The target is a serine/threonine protein kinase from Streptomyces.

Target sequence: MRKSILAAAFAVTATAALTAPAGAVAPSSPVSAHVTPSVSAAARPSGTVPLSFSFIYRLDSSEWTQNAGRTSLTLNSCTSGSGRPFVVTLWEDGWTGDTNHGARTLTCKRGSSAVWKAPNKGDYYLSFTKGDDGDKIAGTASRTTP

Starting minibinder: MSSYETIRLRLIAKSGKVYIGKAFYNEEKKTAYLNIYYSDESIAESVKAPLKNPKKDILKEFSKLLKEMYGENVKEFDAEYYKQ

Predicted structure:
């Protein structure tokens, strides 16, 4: 859609997810900043989305819409020069201001996870924070929503 | 007191696409950390920018970042503030 070169003859390999032509499995998009196209894991809980993060001080994710219920983040990879933990907070976007649904401390290693209970159907985002000590924390995670 | 200030911008590109920019300012270090992403896509990155005058400098830095990350030229800004 954004790049005319992607419009060239969309060949087939139809899987059920291919009706969403936003570059469905574009391993190709190093910077296209689109994270979600490959959510094909049928055995996973509903609404699991991969994401990547890289930050020195603070990073907010983009927002997503979800139902009320269990919301989790599980690290699939993580690197850090210091090995110190970082904090992830679930926020709900609101008309009069955003609501903090709790901070969770994570260790920078595969398998570390955080869980929240989102009280409302609405728009949410994650905030990743740590002390501004020059260390970069980077990794990948799975976000699961109801 | 608070070392943080969140500055939220909508960046409207000449293409018509709308991007979200957020800046988190560490007053002690006089450094802003800028996040930018497409409003209907889910990607998050943190880019450090040295800001001596946040009110003047932040729009310039977001214009540069929009061009670098998305190849877009900014048409206008629709700025918001909020605290955490």
């Amino acid at each position: 859609m954004r790049k005319s070169i992607l419009a060239a003859a969309f060949a087939v390999t139809a899987t059920a997810a291919l009706t969403a032509p936003a570059g469905a499995v574009a391993p190709s998009s190093p910077v296209s900043a689109h994270v979600t196209p490959s959510v094909s894991a049928a055995a996973r809980p509903s609404g699991t989305v991969p994401l990547s993060f890289s930050f020195i001080y603070r990073l907010d994710s983009s927002e997503w819409t979800q139902n009320a219920g269990r919301t989790s983040l599980t690290l699939n990879s993580c690197t850090s020069g210091s090995g110190r933990p970082f904090v992830v907070t679930l926020w709900e976007d609101g008309w009069t201001g955003d609501t903090n649904h709790g901070a969770r401390t994570l260790t920078c290693k595969r398998g570390s996870s955080a869980v929240w209970k989102a009280p409302n159907k609405g728009d949410y985002y994650l905030s990743f924070t740590k002390g501004d000590d020059g260390d970069k924390i980077a990794g990948t995670a799975s976000r699961t929503t109801p | 007191m608070s070392s943080y200030e969140t500055i939220r911008l909508r960046l409207i590109a000449k293409s018509g696409k709308v991007y979200i920019g957020k800046a988190f300012y560490n007053e002690e270090k006089k450094t802003a950390y800028l996040n930018i992403y497409y409003s209907d896509e889910s990607i998050a990155e943190s880019v450090k920018a040295p800001l001596k005058n946040p009110k003047k400098d932040i729009l310039k830095e977001f214009s540069k970042l929009l061009k670098e990350m998305y190849g877009e030229n900014v048409k206008e800004f629709d700025a918001e503030y909020y605290k955490q």

All structures and binding effects described here are computed predictions, not experimental observations.

The first design is Y38S, and its predicted affinity for the target is maintained. The binder's loop residue Tyr38 has no lasting contact, and serine only grazes the target's Ser62. As the pose shifts, a hydrogen bond to the target's Asp132 passes from the binder's Asn26 to its Tyr4. The starting design remains the running best.

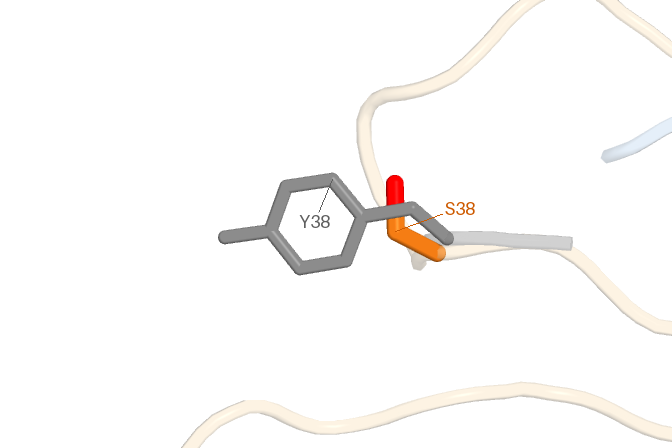
Y38S, with the old side chain gray and the new one orange; target residues, blue in these close-ups, are too distant to appear. In every panel, a dashed line is a polar contact in that particular model; the text follows the consensus of the predictions, so the two can differ.

With Y33H+S46Y in place, the target is predicted to be engaged about as well as by the running best. On the binder's third strand, histidine preserves Tyr33's contacts with the target's Tyr57 and Asp132, hydrogen bond included, but misses Ile56. On the fourth, tyrosine loses Ser46's backbone pairing with target Ser54 and its packing against Phe55. Why these losses cost so little is unclear. Neither edit is kept.

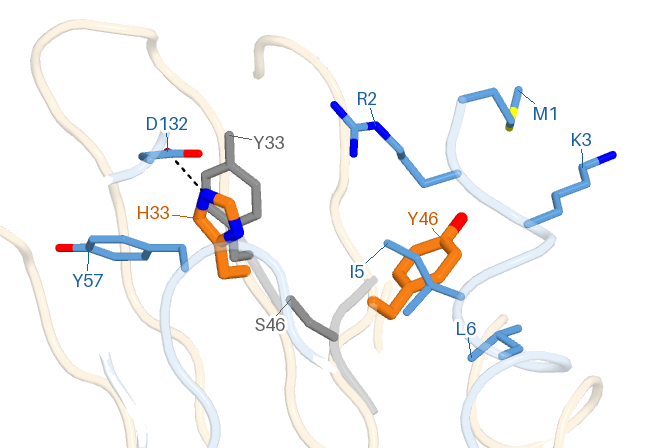
Y33H+S46Y, with target residues including Arg2, Tyr57 and Asp132.

For modelled binding, D40G+S42T is beneficial and becomes the running best. In this binder loop, Ser42 only brushes the target's Ser62, whereas Thr42 rests against Leu51, plausibly helped by its extra methyl group. Gly40 replaces an unengaged aspartate, skims Ser62 and may let the loop turn more easily. The credit cannot be divided between them.

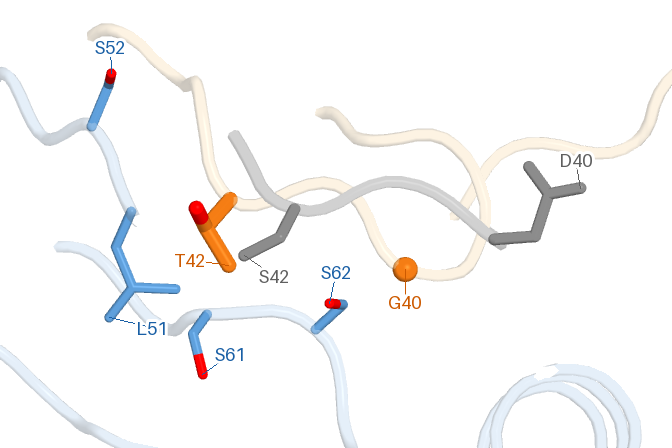
D40G+S42T, with target Leu51, Ser52, Ser61 and Ser62.

The A44Y variant's predicted affinity increases greatly. Ala44, on the binder's fourth strand, packs only against the target's Leu59. Tyrosine reaches Leu51, Ser61 and Ser62 as well and hydrogen-bonds to Ser62, while its backbone pairs with Ser52 and Ser54. A ring with a polar tip seems well matched to this patch of leucines and serines, and may help seat the strand against the target's. The edit is carried forward.

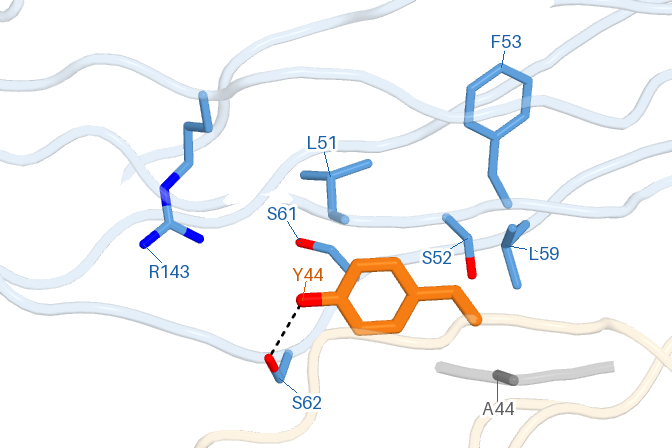
A44Y, with target residues including Leu51, Ser52, Leu59, Ser61 and Ser62.

With K29R in place, the target is expected to be engaged about as well as by the running best. Arginine in this binder loop still packs against the target's Asp132 and hydrogen-bonds to its backbone, but lacks lysine's salt bridge, which therefore looks dispensable here. Lys29 stays.

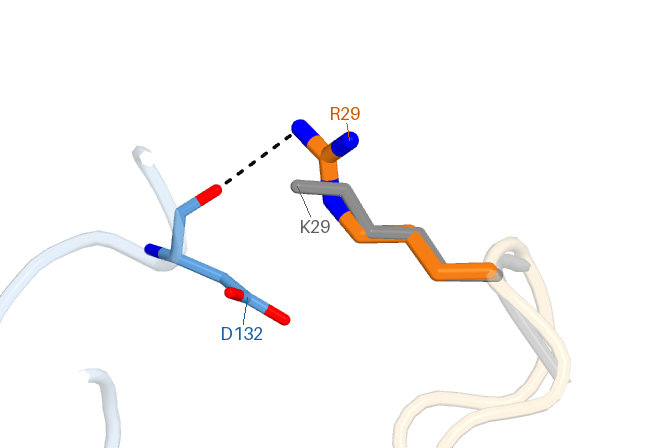
K29R, with target Asp132.

For computed binding, F77M is neutral. Phe77, on the binder's fifth strand, just grazes the target's Ala11 and Val12, and methionine makes no persistent contact. Gains and losses elsewhere, notably around target Asp132, appear to cancel, and the edit is dropped.

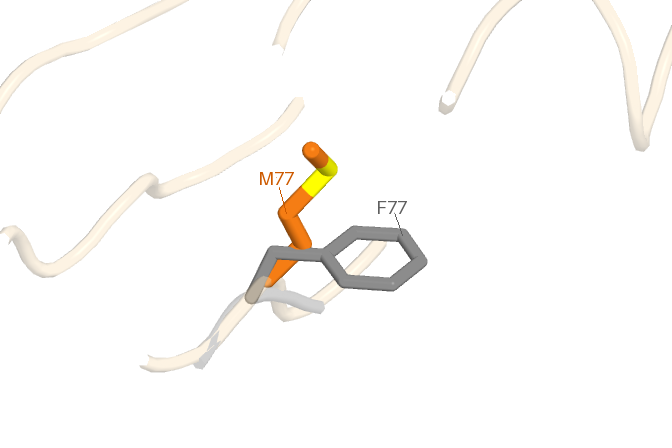
F77M, with no target residue near enough to draw.

The S46F+Y81F variant's predicted affinity decreases sharply, so it is discarded. Like the earlier tyrosine, Phe46 gives up the binder's hold on target Ser54 and Phe55; loop position 81 is unengaged either way. This time the binder's Glu41 and Thr42 also lose contacts with Ser62 and Leu51. Bulk at 46 may disturb the strand seated by Tyr44, but a ring was tolerated there before A44Y, and Y81F could contribute.

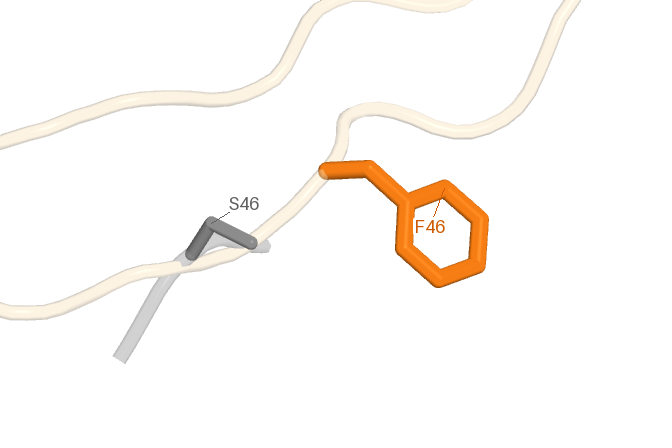
S46F, with no target residue near enough to draw.

With F24W+I58L in place, the target is predicted to be engaged better than by the running best, and both edits are adopted. Trp24, on the binder's second strand, lies against the same target stretch as phenylalanine, Tyr57 through Asp60, and its larger ring may cover it more fully. In the shifted pose, the binder's Tyr4 and Lys22 regain packing against Tyr57 and Asp60, respectively. The binder's helical position 58 makes no lasting contact, though an indirect contribution remains possible.

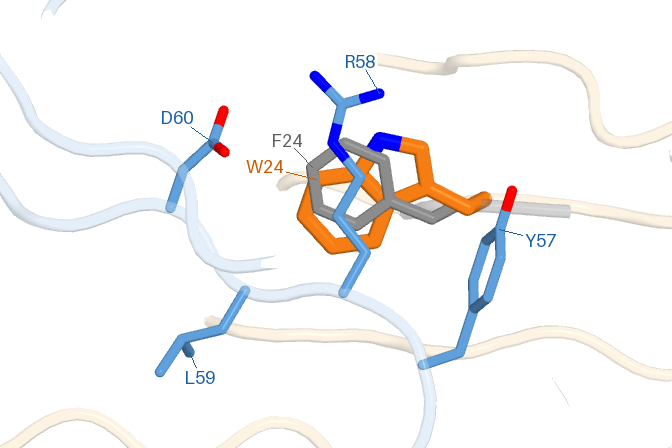
F24W, with target Tyr57, Arg58, Leu59 and Asp60.

For modelled binding, I43K+L59E is neutral. Position 43, on the binder's fourth strand, only skims target Ser52 as either isoleucine or lysine, and the binder's helical position 59 stays out of contact. The new charges find no partners, and neither is kept.

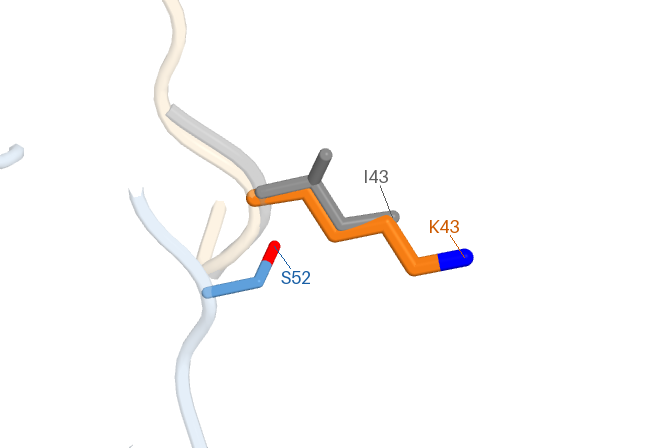
I43K, with target Ser52.

The T6Q+I43H variant's predicted affinity is maintained. On the binder's first strand, Gln6 brushes target Asp60 as well as the Arg58 that threonine grazes. His43 gains a hydrogen bond to target Ser52, but such a bond may do little more than replace one to water. The running best stands.

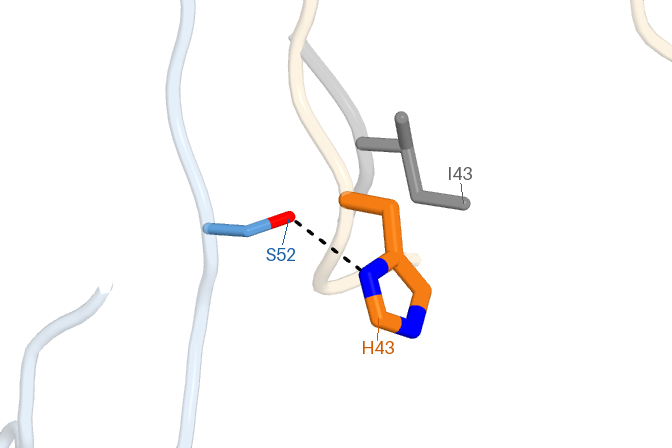
I43H, with target Ser52.

With I43K+E80L in place, the target is expected to be engaged about as well as by the running best, which is retained. The binder's Lys43 again only brushes target Ser52, and loop position 80 is unengaged before and after. Position 43 seems to accept hydrophobic, polar and charged side chains alike.

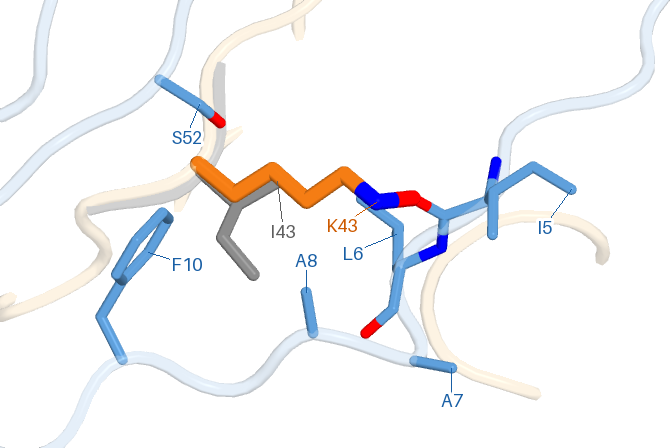
I43K, with target residues including Ile5, Leu6, Phe10 and Ser52.

For computed binding, K48P+N73E is strongly detrimental and is rejected. Neither binder position has a lasting target contact before or after, so the contacts offer no explanation. Proline removes a backbone hydrogen-bond donor and might distort the fourth strand, which carries Tyr44 and Ser46, but the loop edit at 73 cannot be excluded.

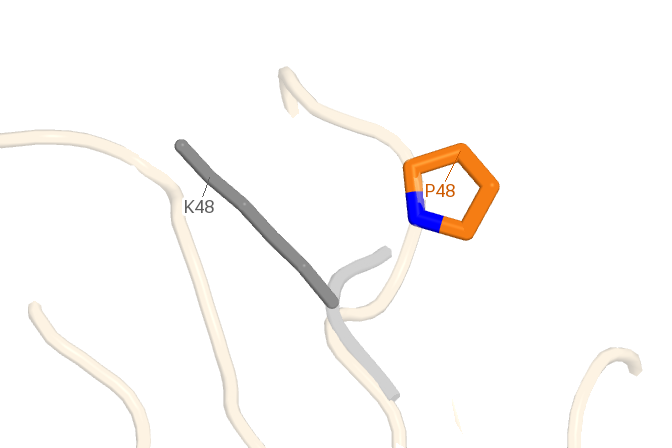
K48P, with no target residue near enough to draw.

The T42I+Y44A variant's predicted affinity decreases steeply. The binder's Ala44 holds none of tyrosine's contacts, while Ile42 abandons target Leu51 and Ser52 for Leu59 and Ser62. The backbone pairing at both positions is gone, suggesting that the strand has slipped out of place. Both edits are discarded.

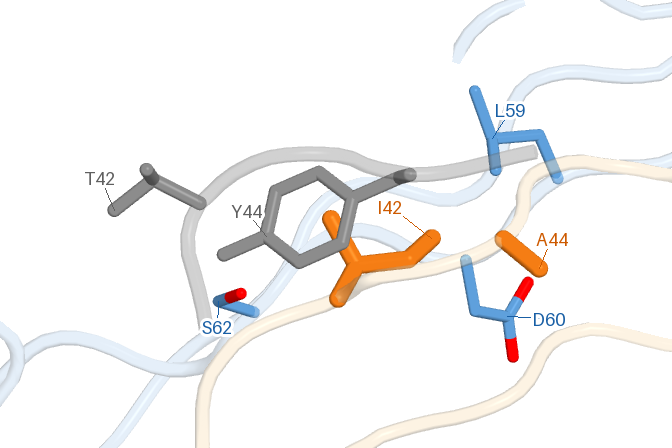
T42I+Y44A, with target Leu59, Asp60 and Ser62.

With Y44A+E45K in place, the target is predicted to be engaged far worse than by the running best. Here the binder's Ala44 keeps its backbone bonds to target Ser52 and Ser54 and its packing on Leu59, but loses Leu51, Ser61 and Ser62. Lys45 only grazes Ser54, against which glutamate packs. Although Lys45 may share the blame, the result fits the large gain from A44Y alone and suggests that strand pairing cannot substitute for the tyrosine side chain. Neither edit is kept.

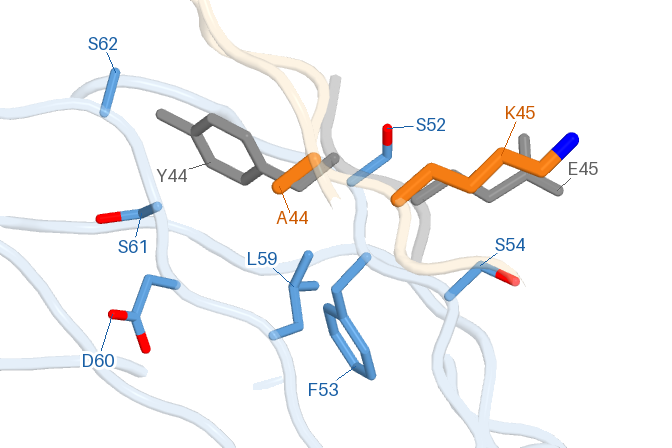
Y44A+E45K, with target residues including Ser52, Ser54, Leu59 and Ser62.

For modelled binding, D78E is detrimental, and Asp78 stays. Neither acid on the binder's fifth strand holds a contact with the target, and the binder's Thr42 even gains a hydrogen bond to the backbone of target Pro50. The contacts do not account for the decline.

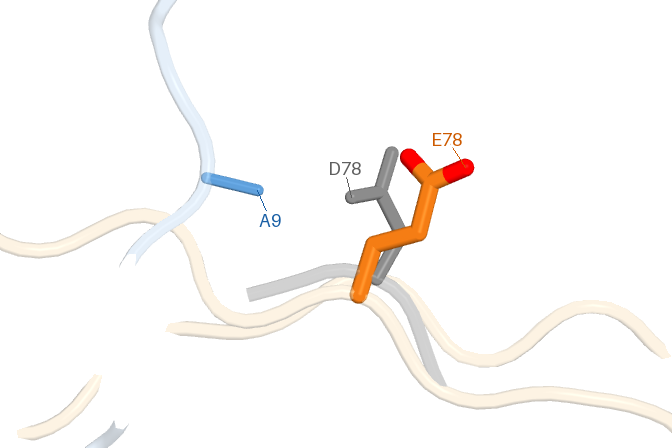
D78E, with target Ala9.

The Y33R+G40L variant's predicted affinity decreases greatly, and it is set aside. No reliable pose emerges, so new contacts cannot be read. Arginine removes the binder ring that lies against target Ile56, Tyr57 and Asp132, a role histidine partly filled, while leucine adds bulk and restricts the loop near Ser62. Either could be responsible.

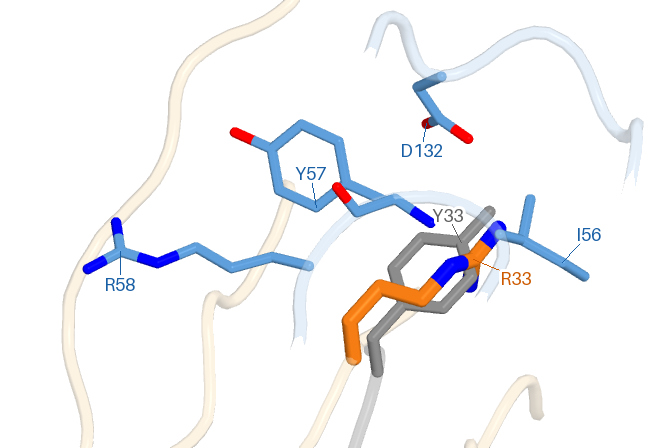
Y33R laid onto the earlier design's pose, with target Ile56, Tyr57, Arg58 and Asp132.

With K29R+E41D in place, the target is expected to be engaged about as well as by the running best. The binder's Arg29 now preserves the salt bridge to target Asp132. Asp41 keeps glutamate's hydrogen bond to Ser62, understandably, since it comes from the binder's backbone. These loop edits are not adopted.

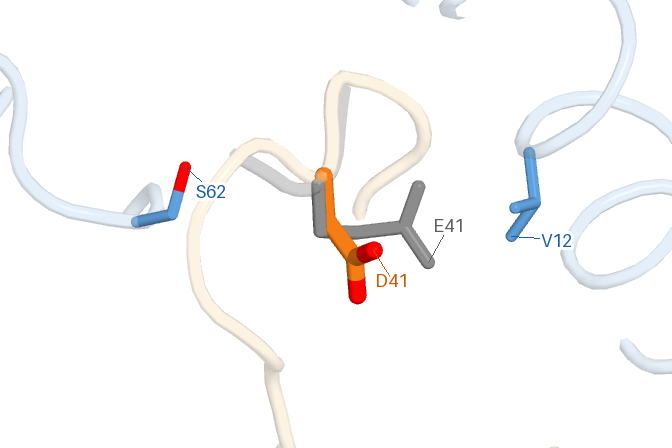
E41D, with target Val12 and Ser62.

The best design overall combines F24W+D40G+S42T+A44Y+I58L. It is predicted to bind far better than the starting design, with a confidently modelled interface.

Final sequence: MSSYETIRLRLIAKSGKVYIGKAWYNEEKKTAYLNIYYSGETIYESVKAPLKNPKKDLLKEFSKLLKEMYGENVKEFDAEYYKQ

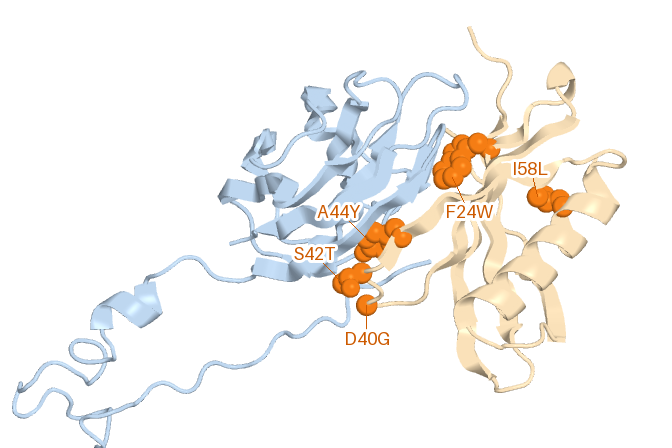
The final complex, with the target pale blue, the binder pale orange and side chains that differ from the start as orange spheres.

Against this target, the predictions favor a binder that pairs its backbone with Ser52 and Ser54, through positions 42, 44 and 46, and covers the neighboring surface with aromatic side chains. The clearest preference is tyrosine at 44, spanning the target's Leu51 and Leu59 and hydrogen-bonding to Ser62. The best model also has threonine at 42 against Leu51, a small serine at 46 beside Phe55, tryptophan at 24 along Tyr57 to Asp60, and a ring with a hydrogen-bonding group at 33, between Tyr57 and Asp132. Around these, the binder's Tyr4 and Lys29 engage Asp132, Lys22 and Asn35 engage Asp60, and Tyr37 lies against Ser61 and Ser62.

Binder position 43 appears permissive, and conservative swaps at 29 and 41 change little. The predictions argue against shrinking Tyr44 or lengthening Asp78, even though the latter makes no lasting contact. Less certainly, because each came with another edit, they also discourage phenylalanine at 46, proline at 48, arginine at 33 and leucine at 40.